Side-chain recognition between a nanobody and ribonuclease P protein component 4

The target was ribonuclease P protein component 4 from Candidatus Woesearchaeota, possibly a single domain of it: MNYHGVMRRKQKAVFRIIAKSRVNRLFSLAGEVASADLRLADLYVGRALKVAQKFNIQLTSPQKRLYCKHCHSFMLPSVSARIRLQHGKVVYFCKRCRHMMRIPYIKPRTEN

The starting binder was a nanobody, numbered here sequentially along its chain: EVQLVESGGGLVQAGGSLRLSCVASGITLSNYIPAWYRQPPGNERDWVATISGSSTRYADSVKGRFTVSRDNAKNTLYLQMNSLEPEDTATYYCWDQAEDIWGQGTLVTVSS

Predicted starting complex, target first:
């Protein structure tokens, strides 16, 4: 009985490592193709999100900023998203579904 | 520490050329979609150019005159600006979508 529990725990950990690697790869591919083929970038994002949901993979902050939280479209400046700095916040406007994401602007740490 | 530093701005006559540089530290530009933006005096910050993989995209107002490129070994984004016009006068910023950070900007003034 305990043997099967140990095997399932190790197998689950291996699947999560593989899934995380797959999610990272899919977002990288989305970024690489976005300017040339936005539809393909959208497909890579969609697949990455499904894998992340299935295996409970937490996305990194960079990954979360690449797509619209509402419609999951890849956010390519001027094409599928408008990105503006307004009142100390970065405003992402999705051109596909008109959803807005507002992220507080954090200035780089400098001495001057 | 994540930082973007623009350079290469200055005063130039109409019809002239300038090459802007953006050196990144703390992040790797080759993994995500870096872009150039510009803010004319008294106006909002507008998108200029984006590079994704080997593909480039440009705002209509600069197409054919500006060229975006990058040198991954130097972690540097470039903007070659040719046939400059007075309406190109602005502070030019590089931007990293993944970290959602902006540089301090480099001023370009095009006199007639």
């Amino acid at each position: 009985m305990n043997y099967h529990g140990v095997m399932r725990r190790k197998q689950k950990a291996v699947f999560r490592i593989i899934a995380k690697s797959r999610v990272n790869r899919l977002f990288s591919l989305a970024g690489e193709v976005a300017s040339a083929d936005l539809r393909l970038a959208d497909l890579y994002v969609g697949r990455a999100l499904k894998v992340a949901q299935k295996f409970n993979i937490q996305l990194t902050s960079p990954q979360k900023r690449l797509y619209c939280k509402h419609c999951h479209s890849f956010m390519l400046p001027s094409v599928s998203a408008r990105i503006r700095l307004q009142h100390g916040k970065v405003v992402y406007f999705c051109k596909r579904c008109r959803h807005m994401m507002r992220i507080p602007y954090i200035k780089p740490r400098t001495e001057n | 520490e994540v930082q973007l530093v623009e350079s290469g701005g200055g005063l130039v006559q109409a019809g002239g050329s300038l090459r802007l540089s953006c050196v990144a530290s703390g992040i790797t530009l080759s993994n995500y979609i870096p872009a150039w933006y510009r803010q004319p005096p008294g106006n909002e910050r507008d998108w200029v150019a984006t590079i994704s993989g080997s593909s480039t995209r440009y705002a209509d107002s600069v197409k054919g005159r500006f060229t975006v490129s990058r040198d991954n070994a130097k972690n540097t984004l470039y903007l070659q600006m040719n046939s400059l016009e007075p309406e190109d006068t602005a502070t030019y910023y590089c931007w990293d979508q993944a970290e959602d950070i902006w540089g301090q900007g480099t001023l370009v003034t095009v006199s007639s």

All structures and effects on binding were computed, and none was tested by experiment.

The first candidate carried S55->E/D100->E, in CDR2 and CDR3 respectively, and computationally it bound less favorably than the starting design. Neither molecule could be placed reliably on the target, so no contacts explained the difference. The starting design remained the running best.

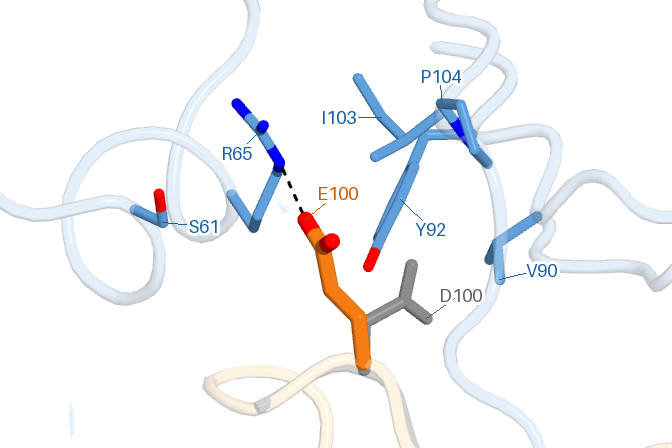
D100->E is shown with target residues including R65, V90 and Y92, with the old side chain in gray, the new one in orange and the target in blue. Throughout, dashed lines are the polar contacts of just the one model drawn; the description keeps to bonds found in a majority of the models.

In comparison to the running best, the binder carrying P34->S in CDR1 showed a large gain in predicted affinity. The model now settled into a defined complex, although S34 itself made no consistent contact with the target. The benefit was probably indirect: replacing proline frees the backbone and restores an amide hydrogen, which may have let neighboring residues present themselves better. This candidate became the running best.

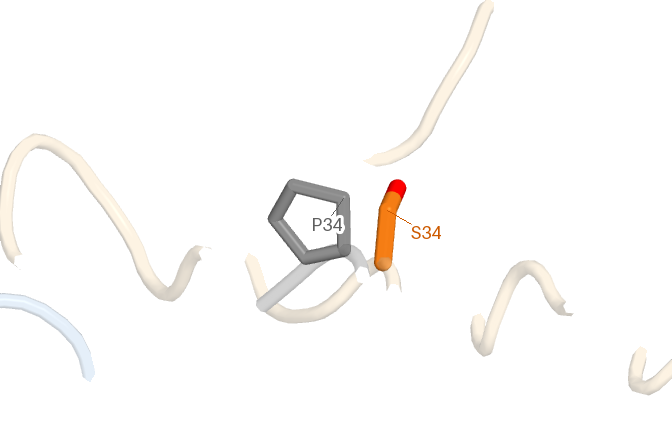
P34->S is shown, with no target residue near enough to be drawn.

Binding was next examined for I33->N, also in CDR1, and the prediction was a large loss relative to the running best. I33 had rested against target L66, F74 and P77, whereas the asparagine variant had no dependable binding mode. A polar amide was presumably a poor partner for this hydrophobic patch, and I33 was retained.

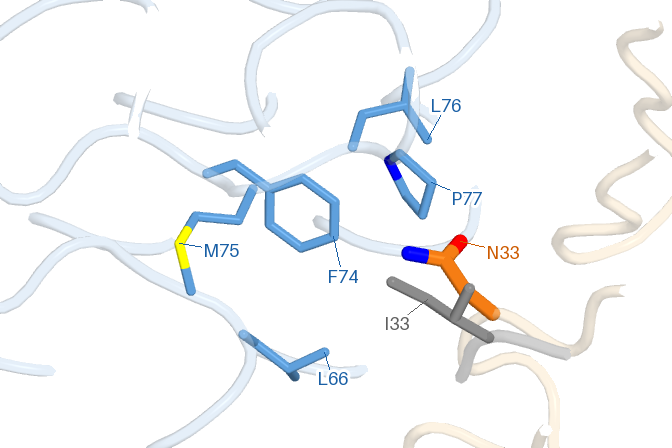
I33->N is shown with target L66, F74, M75, L76 and P77.

In the CDR3 variant Q97->N/A98->S, the predicted interaction was preserved at about the same strength. N97 kept the glutamine's hydrogen bond to the backbone of target P62, but lost its contact with target L66. The backbone hydrogen bonds from both positions to target R65 disappeared, while binder Y32 gained a hydrogen bond to target Q63. These and other shifts may have offset one another, and the pair was not adopted.

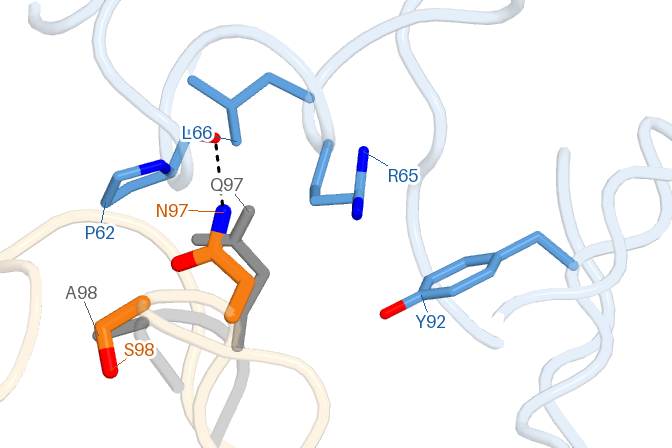
Q97->N/A98->S is shown with target P62, R65, L66 and Y92.

Computationally, the binder carrying T50->L in CDR2 bound far less favorably than the running best. T50 had lain against target P77, but with leucine the complex could no longer be modeled with confidence. The larger side chain may have crowded a close fit, so threonine stayed.

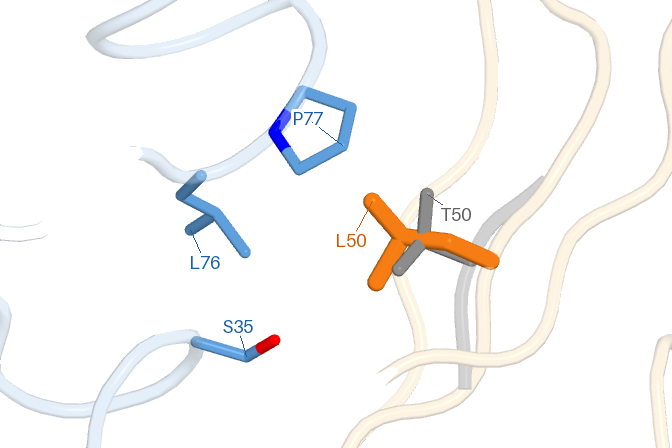
T50->L is shown with target S35, L76 and P77.

Compared with the running best, the binder carrying I33->V/D100->N showed a gain in predicted affinity. V33 stayed on the hydrophobic patch, keeping target F74 and P77 and exchanging L66 for L76. N100 gave up the aspartate's salt bridge to target R65, but kept the hydrogen bond to target Y92 and added one to the backbone of target P104. In CDR2, S52 gained hydrogen bonds to target S35. The comparison could not divide the credit between the mutations, and both entered the running best.

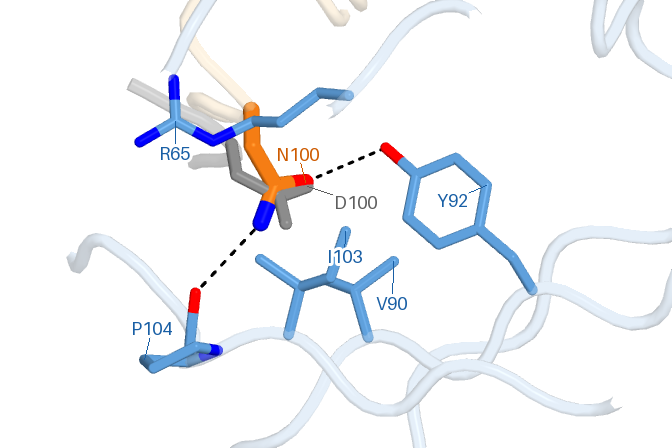
D100->N is shown with target R65, V90, Y92, I103 and P104.

For S55->R in CDR2, the binding calculation returned a loss relative to the running best. Arginine touched target S35 and A36 just as serine had, but nearby binder S52 lost its hydrogen bonds to target S35. The long side chain seemed to disturb the loop without finding a new partner, and S55 was kept.

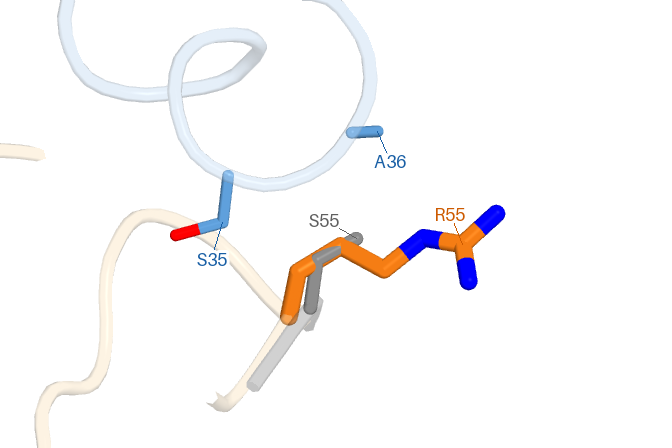
S55->R is shown with target S35 and A36.

In the Q97->W/E99->Q variant, the modeled interaction was greatly weakened. Q97 had been touching target L66 and hydrogen bonding to the backbone of target M75. Tryptophan spread across target L66, M75, P77, I83 and Y92 and bonded to the backbone of R65 instead, while position 99 only skimmed the target in either form. The broader contact did not explain the loss, which could have come from the bulky ring, the removed charge or both. Neither mutation was kept.

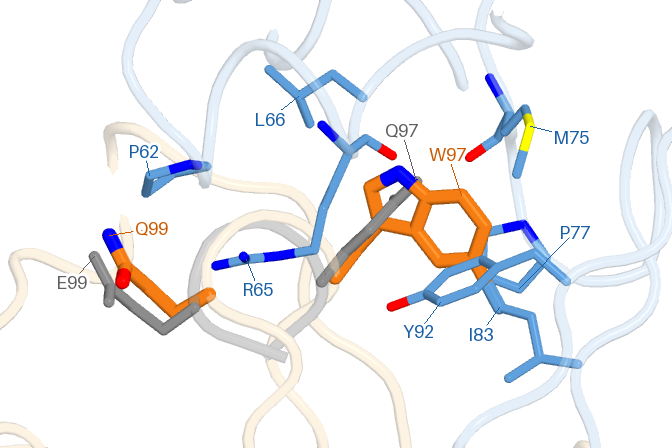
Q97->W/E99->Q is shown with target residues including R65, L66, M75 and Y92.

Computationally, the binder carrying N100->E bound much less favorably than the running best. Glutamate formed a salt bridge with target R65, but lost the asparagine's hydrogen bonds to target Y92 and P104 and its contact with V90. The ion pair apparently could not repay those losses and the cost of stripping water from a carboxylate. N100 was retained.

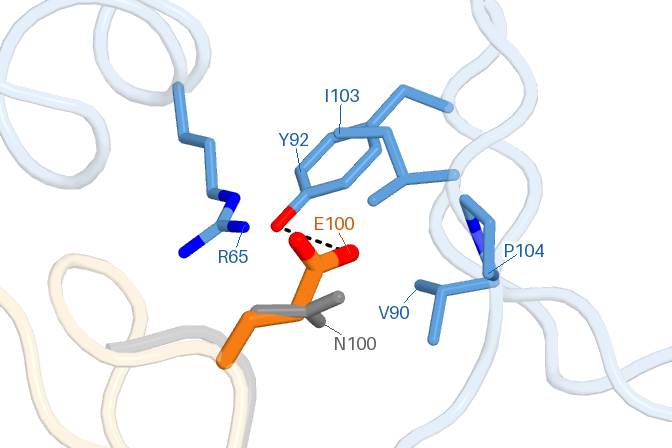
N100->E is shown with target R65, V90, Y92, I103 and P104.

Against the running best, the binder carrying Q97->L showed a gain in predicted affinity. Leucine gave up the hydrogen bond to the backbone of target M75 and nestled among target L66, F74, M75 and Y92, with its own backbone hydrogen bonding to Y92. Binder Y37, A98 and E99 also gained contacts. A medium-sized aliphatic side chain seemed to suit these largely nonpolar surroundings better than an amide, and the candidate became the running best.

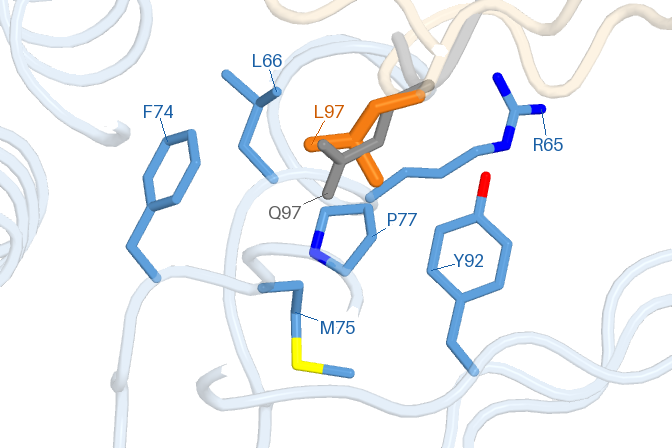
Q97->L is shown with target residues including L66, F74, M75 and Y92.

When binding was modeled for G53->S/R57->G in CDR2, the result was a large loss relative to the running best, and the binder's placement became uncertain. G53 had only brushed target G31 and E32, while R57 had hydrogen bonded to the backbone of target S35 and lain along L76 and V79. Removing the arginine was a plausible cause, but serine might also have strained a turn that needed glycine. Both mutations were dropped.

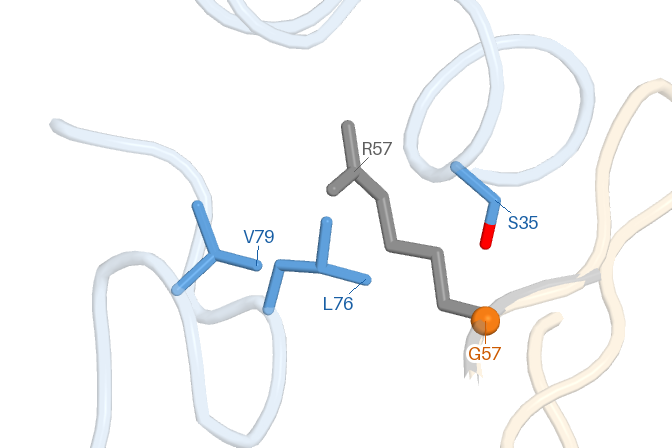
R57->G is shown with target S35, L76 and V79, with the variant superimposed on the earlier design's pose.

In the L97->P variant, the predicted interaction was weakened. Proline merely grazed target R65, P77 and Y92, abandoning the leucine's contacts with L66, F74 and M75 and its backbone hydrogen bond to Y92. The ring probably reached too short a distance and constrained CDR3, so L97 stayed.

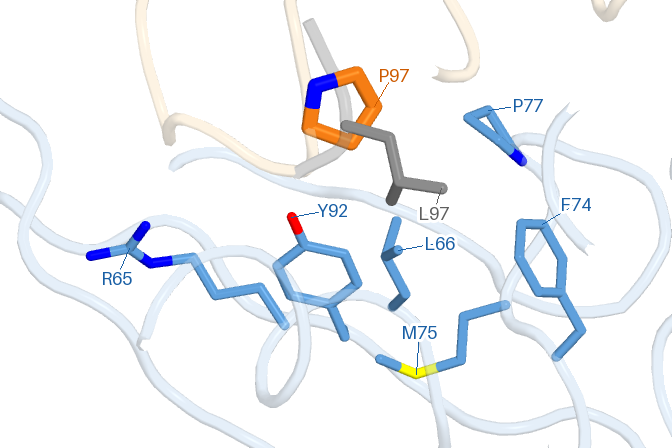
L97->P is shown with target residues including R65, L66, F74 and Y92.

Computationally, the binder carrying A98->D bound far less favorably than the running best. A98 had fitted against target P62 and L66, with its backbone hydrogen bonded to target R65, whereas the aspartate variant yielded no reliable complex. A carboxylate was probably costly against these nonpolar side chains, even with an arginine nearby. Alanine was retained.

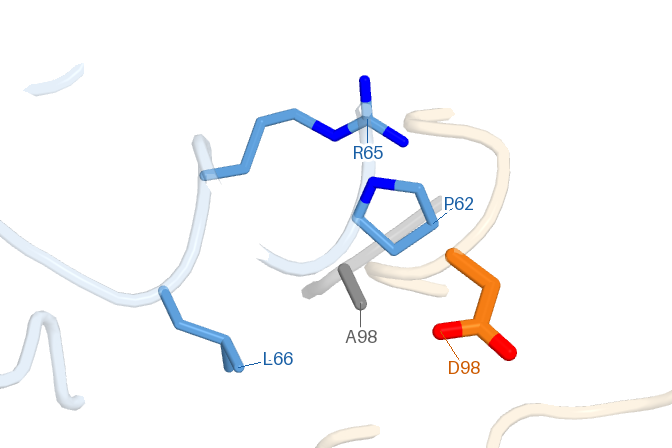
A98->D is shown with target P62, R65 and L66.

Relative to the running best, the binder carrying the reversion N100->D showed a large loss of predicted affinity. Aspartate kept the hydrogen bond to target Y92 but lost contact with R65. Binder Y37 and R45 also parted from target I83 and L85, and L97 lost its backbone bond to Y92. Because the two side chains are nearly identical in shape, the result pointed to a preference for the neutral amide. It also suggested that N100 had contributed to the earlier paired gain, and the residue was kept.

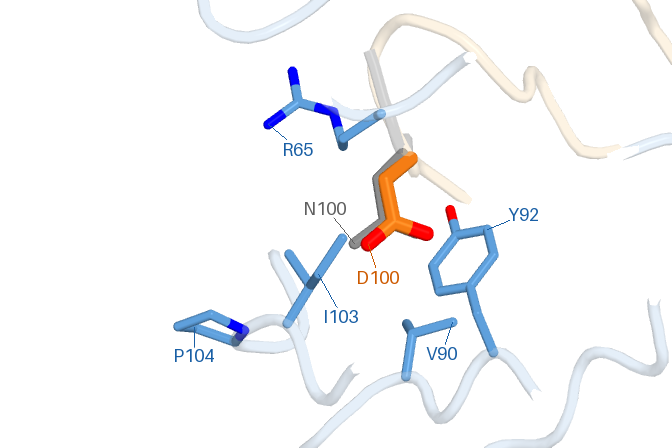
N100->D is shown with target R65, V90, Y92, I103 and P104.

Binding was then examined for N100->R, and the prediction was a large loss relative to the running best. Arginine brought a positive charge close to target R65 and left V90 and Y92 for I103 and I106, gaining a backbone hydrogen bond to the latter. Repulsion and the lost bond to Y92 probably outweighed the new contacts. Charges of both signs had now fared poorly here, and asparagine remained.

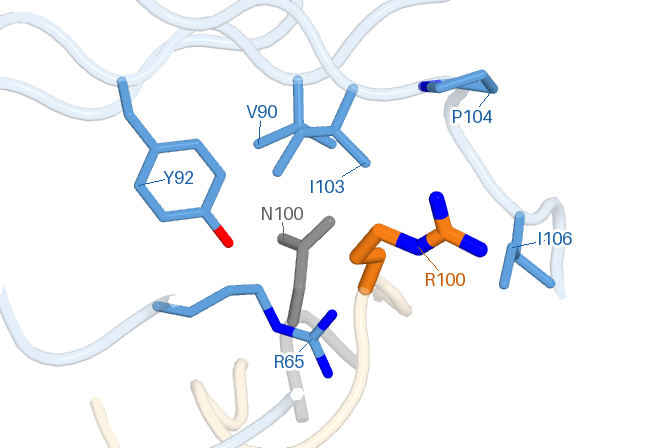
N100->R is shown with target residues including R65, Y92, I103 and I106.

In the A98->Q variant, the computed interaction was weakened. Glutamine kept the alanine's contacts with target P62, L66 and R65, but binder L97, E99 and W102 lost contact with target M75, P62 and L85, respectively. The larger residue seemed to fit at its neighbors' expense, so A98 was kept.

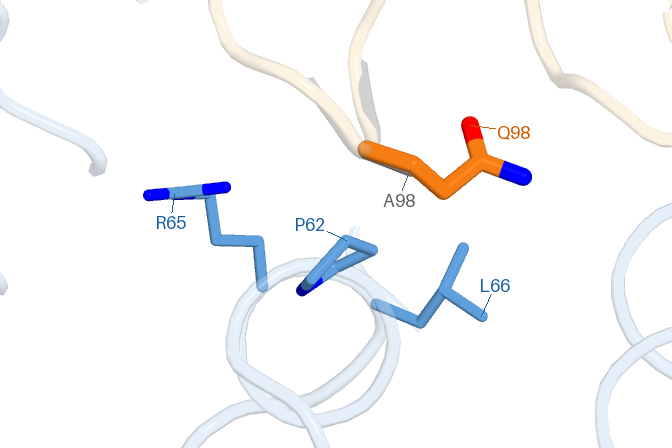
A98->Q is shown with target P62, R65 and L66.

Computationally, the binder carrying Y32->R/S52->H bound much less favorably than the running best. Y32 had made only glancing contact with target S28, and arginine found no lasting partner. H52 kept hydrogen bonds to target G31 and S35 but lost the one to the S35 backbone, while binder S55 and V33 came away from target S35, A36 and F74. Histidine may have wedged the surfaces apart, although its effect was not isolated. Neither mutation was adopted.

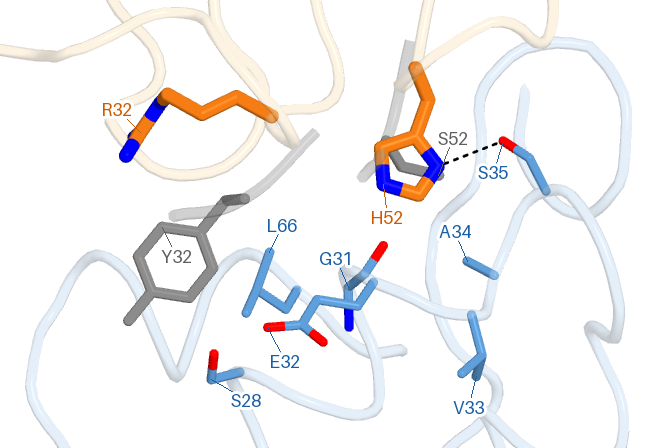
Y32->R/S52->H is shown with target residues including S28, G31, E32 and S35.

In comparison to the running best, the binder carrying S52->T/N100->Y showed a large loss of predicted affinity and had no well-defined position on the target. S52 had hydrogen bonded to target G31 and S35, and N100 to target Y92. Both mutations added bulk at polar contacts, and either could have been responsible, so neither was kept.

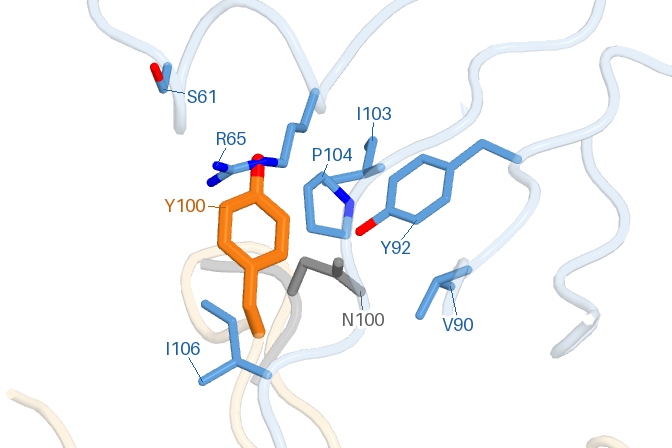
N100->Y is shown with target residues including R65, V90 and Y92, with the variant superimposed on the earlier design's pose.

The best design overall therefore carried I33->V/P34->S/Q97->L/D100->N. It had a confidently modeled interface and was predicted to bind far better than the starting nanobody.

Its sequence was: EVQLVESGGGLVQAGGSLRLSCVASGITLSNYVSAWYRQPPGNERDWVATISGSSTRYADSVKGRFTVSRDNAKNTLYLQMNSLEPEDTATYYCWDLAENIWGQGTLVTVSS

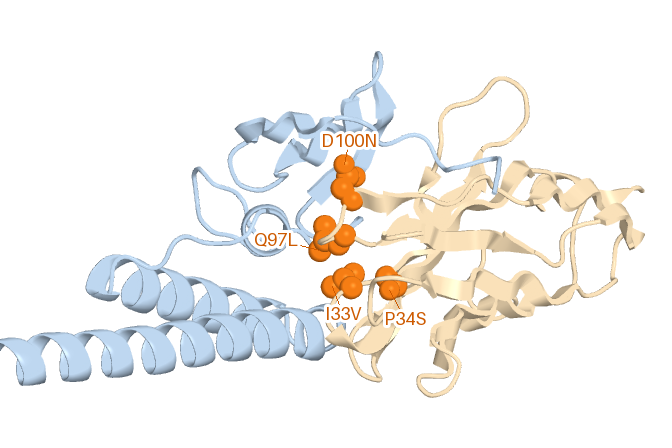
The whole final complex is shown with the target in pale blue, the binder in pale orange and the side chains that differ from the start as orange spheres.

The predictions favored a binder that covered the target's hydrophobic surface around L66, F74, M75 and Y92 with moderately sized nonpolar side chains. On the binder, this meant leucine at 97, a small alanine at 98 and an aliphatic residue at 33, with serine in place of proline at 34. Position 100 favored a compact neutral amide, which hydrogen bonded to target Y92 beside R65 and V90.

In CDR2, the predictions favored keeping T50, the small S52 and S55 near target S35, and the G53 and R57 pair, although 52, 53 and 57 were changed only in combination. Binder Y37, R45, W47, W95 and W102 extended the modeled interface over target P77, S78, I83, L85 and Y105, and binder E1 and E44 formed salt bridges with target R109 and R84, but none of these binder positions was varied. The changes to avoid, according to the models, were a charge of either sign at 100, asparagine at 33, proline at 97, and larger or charged residues at 50, 55 and 98.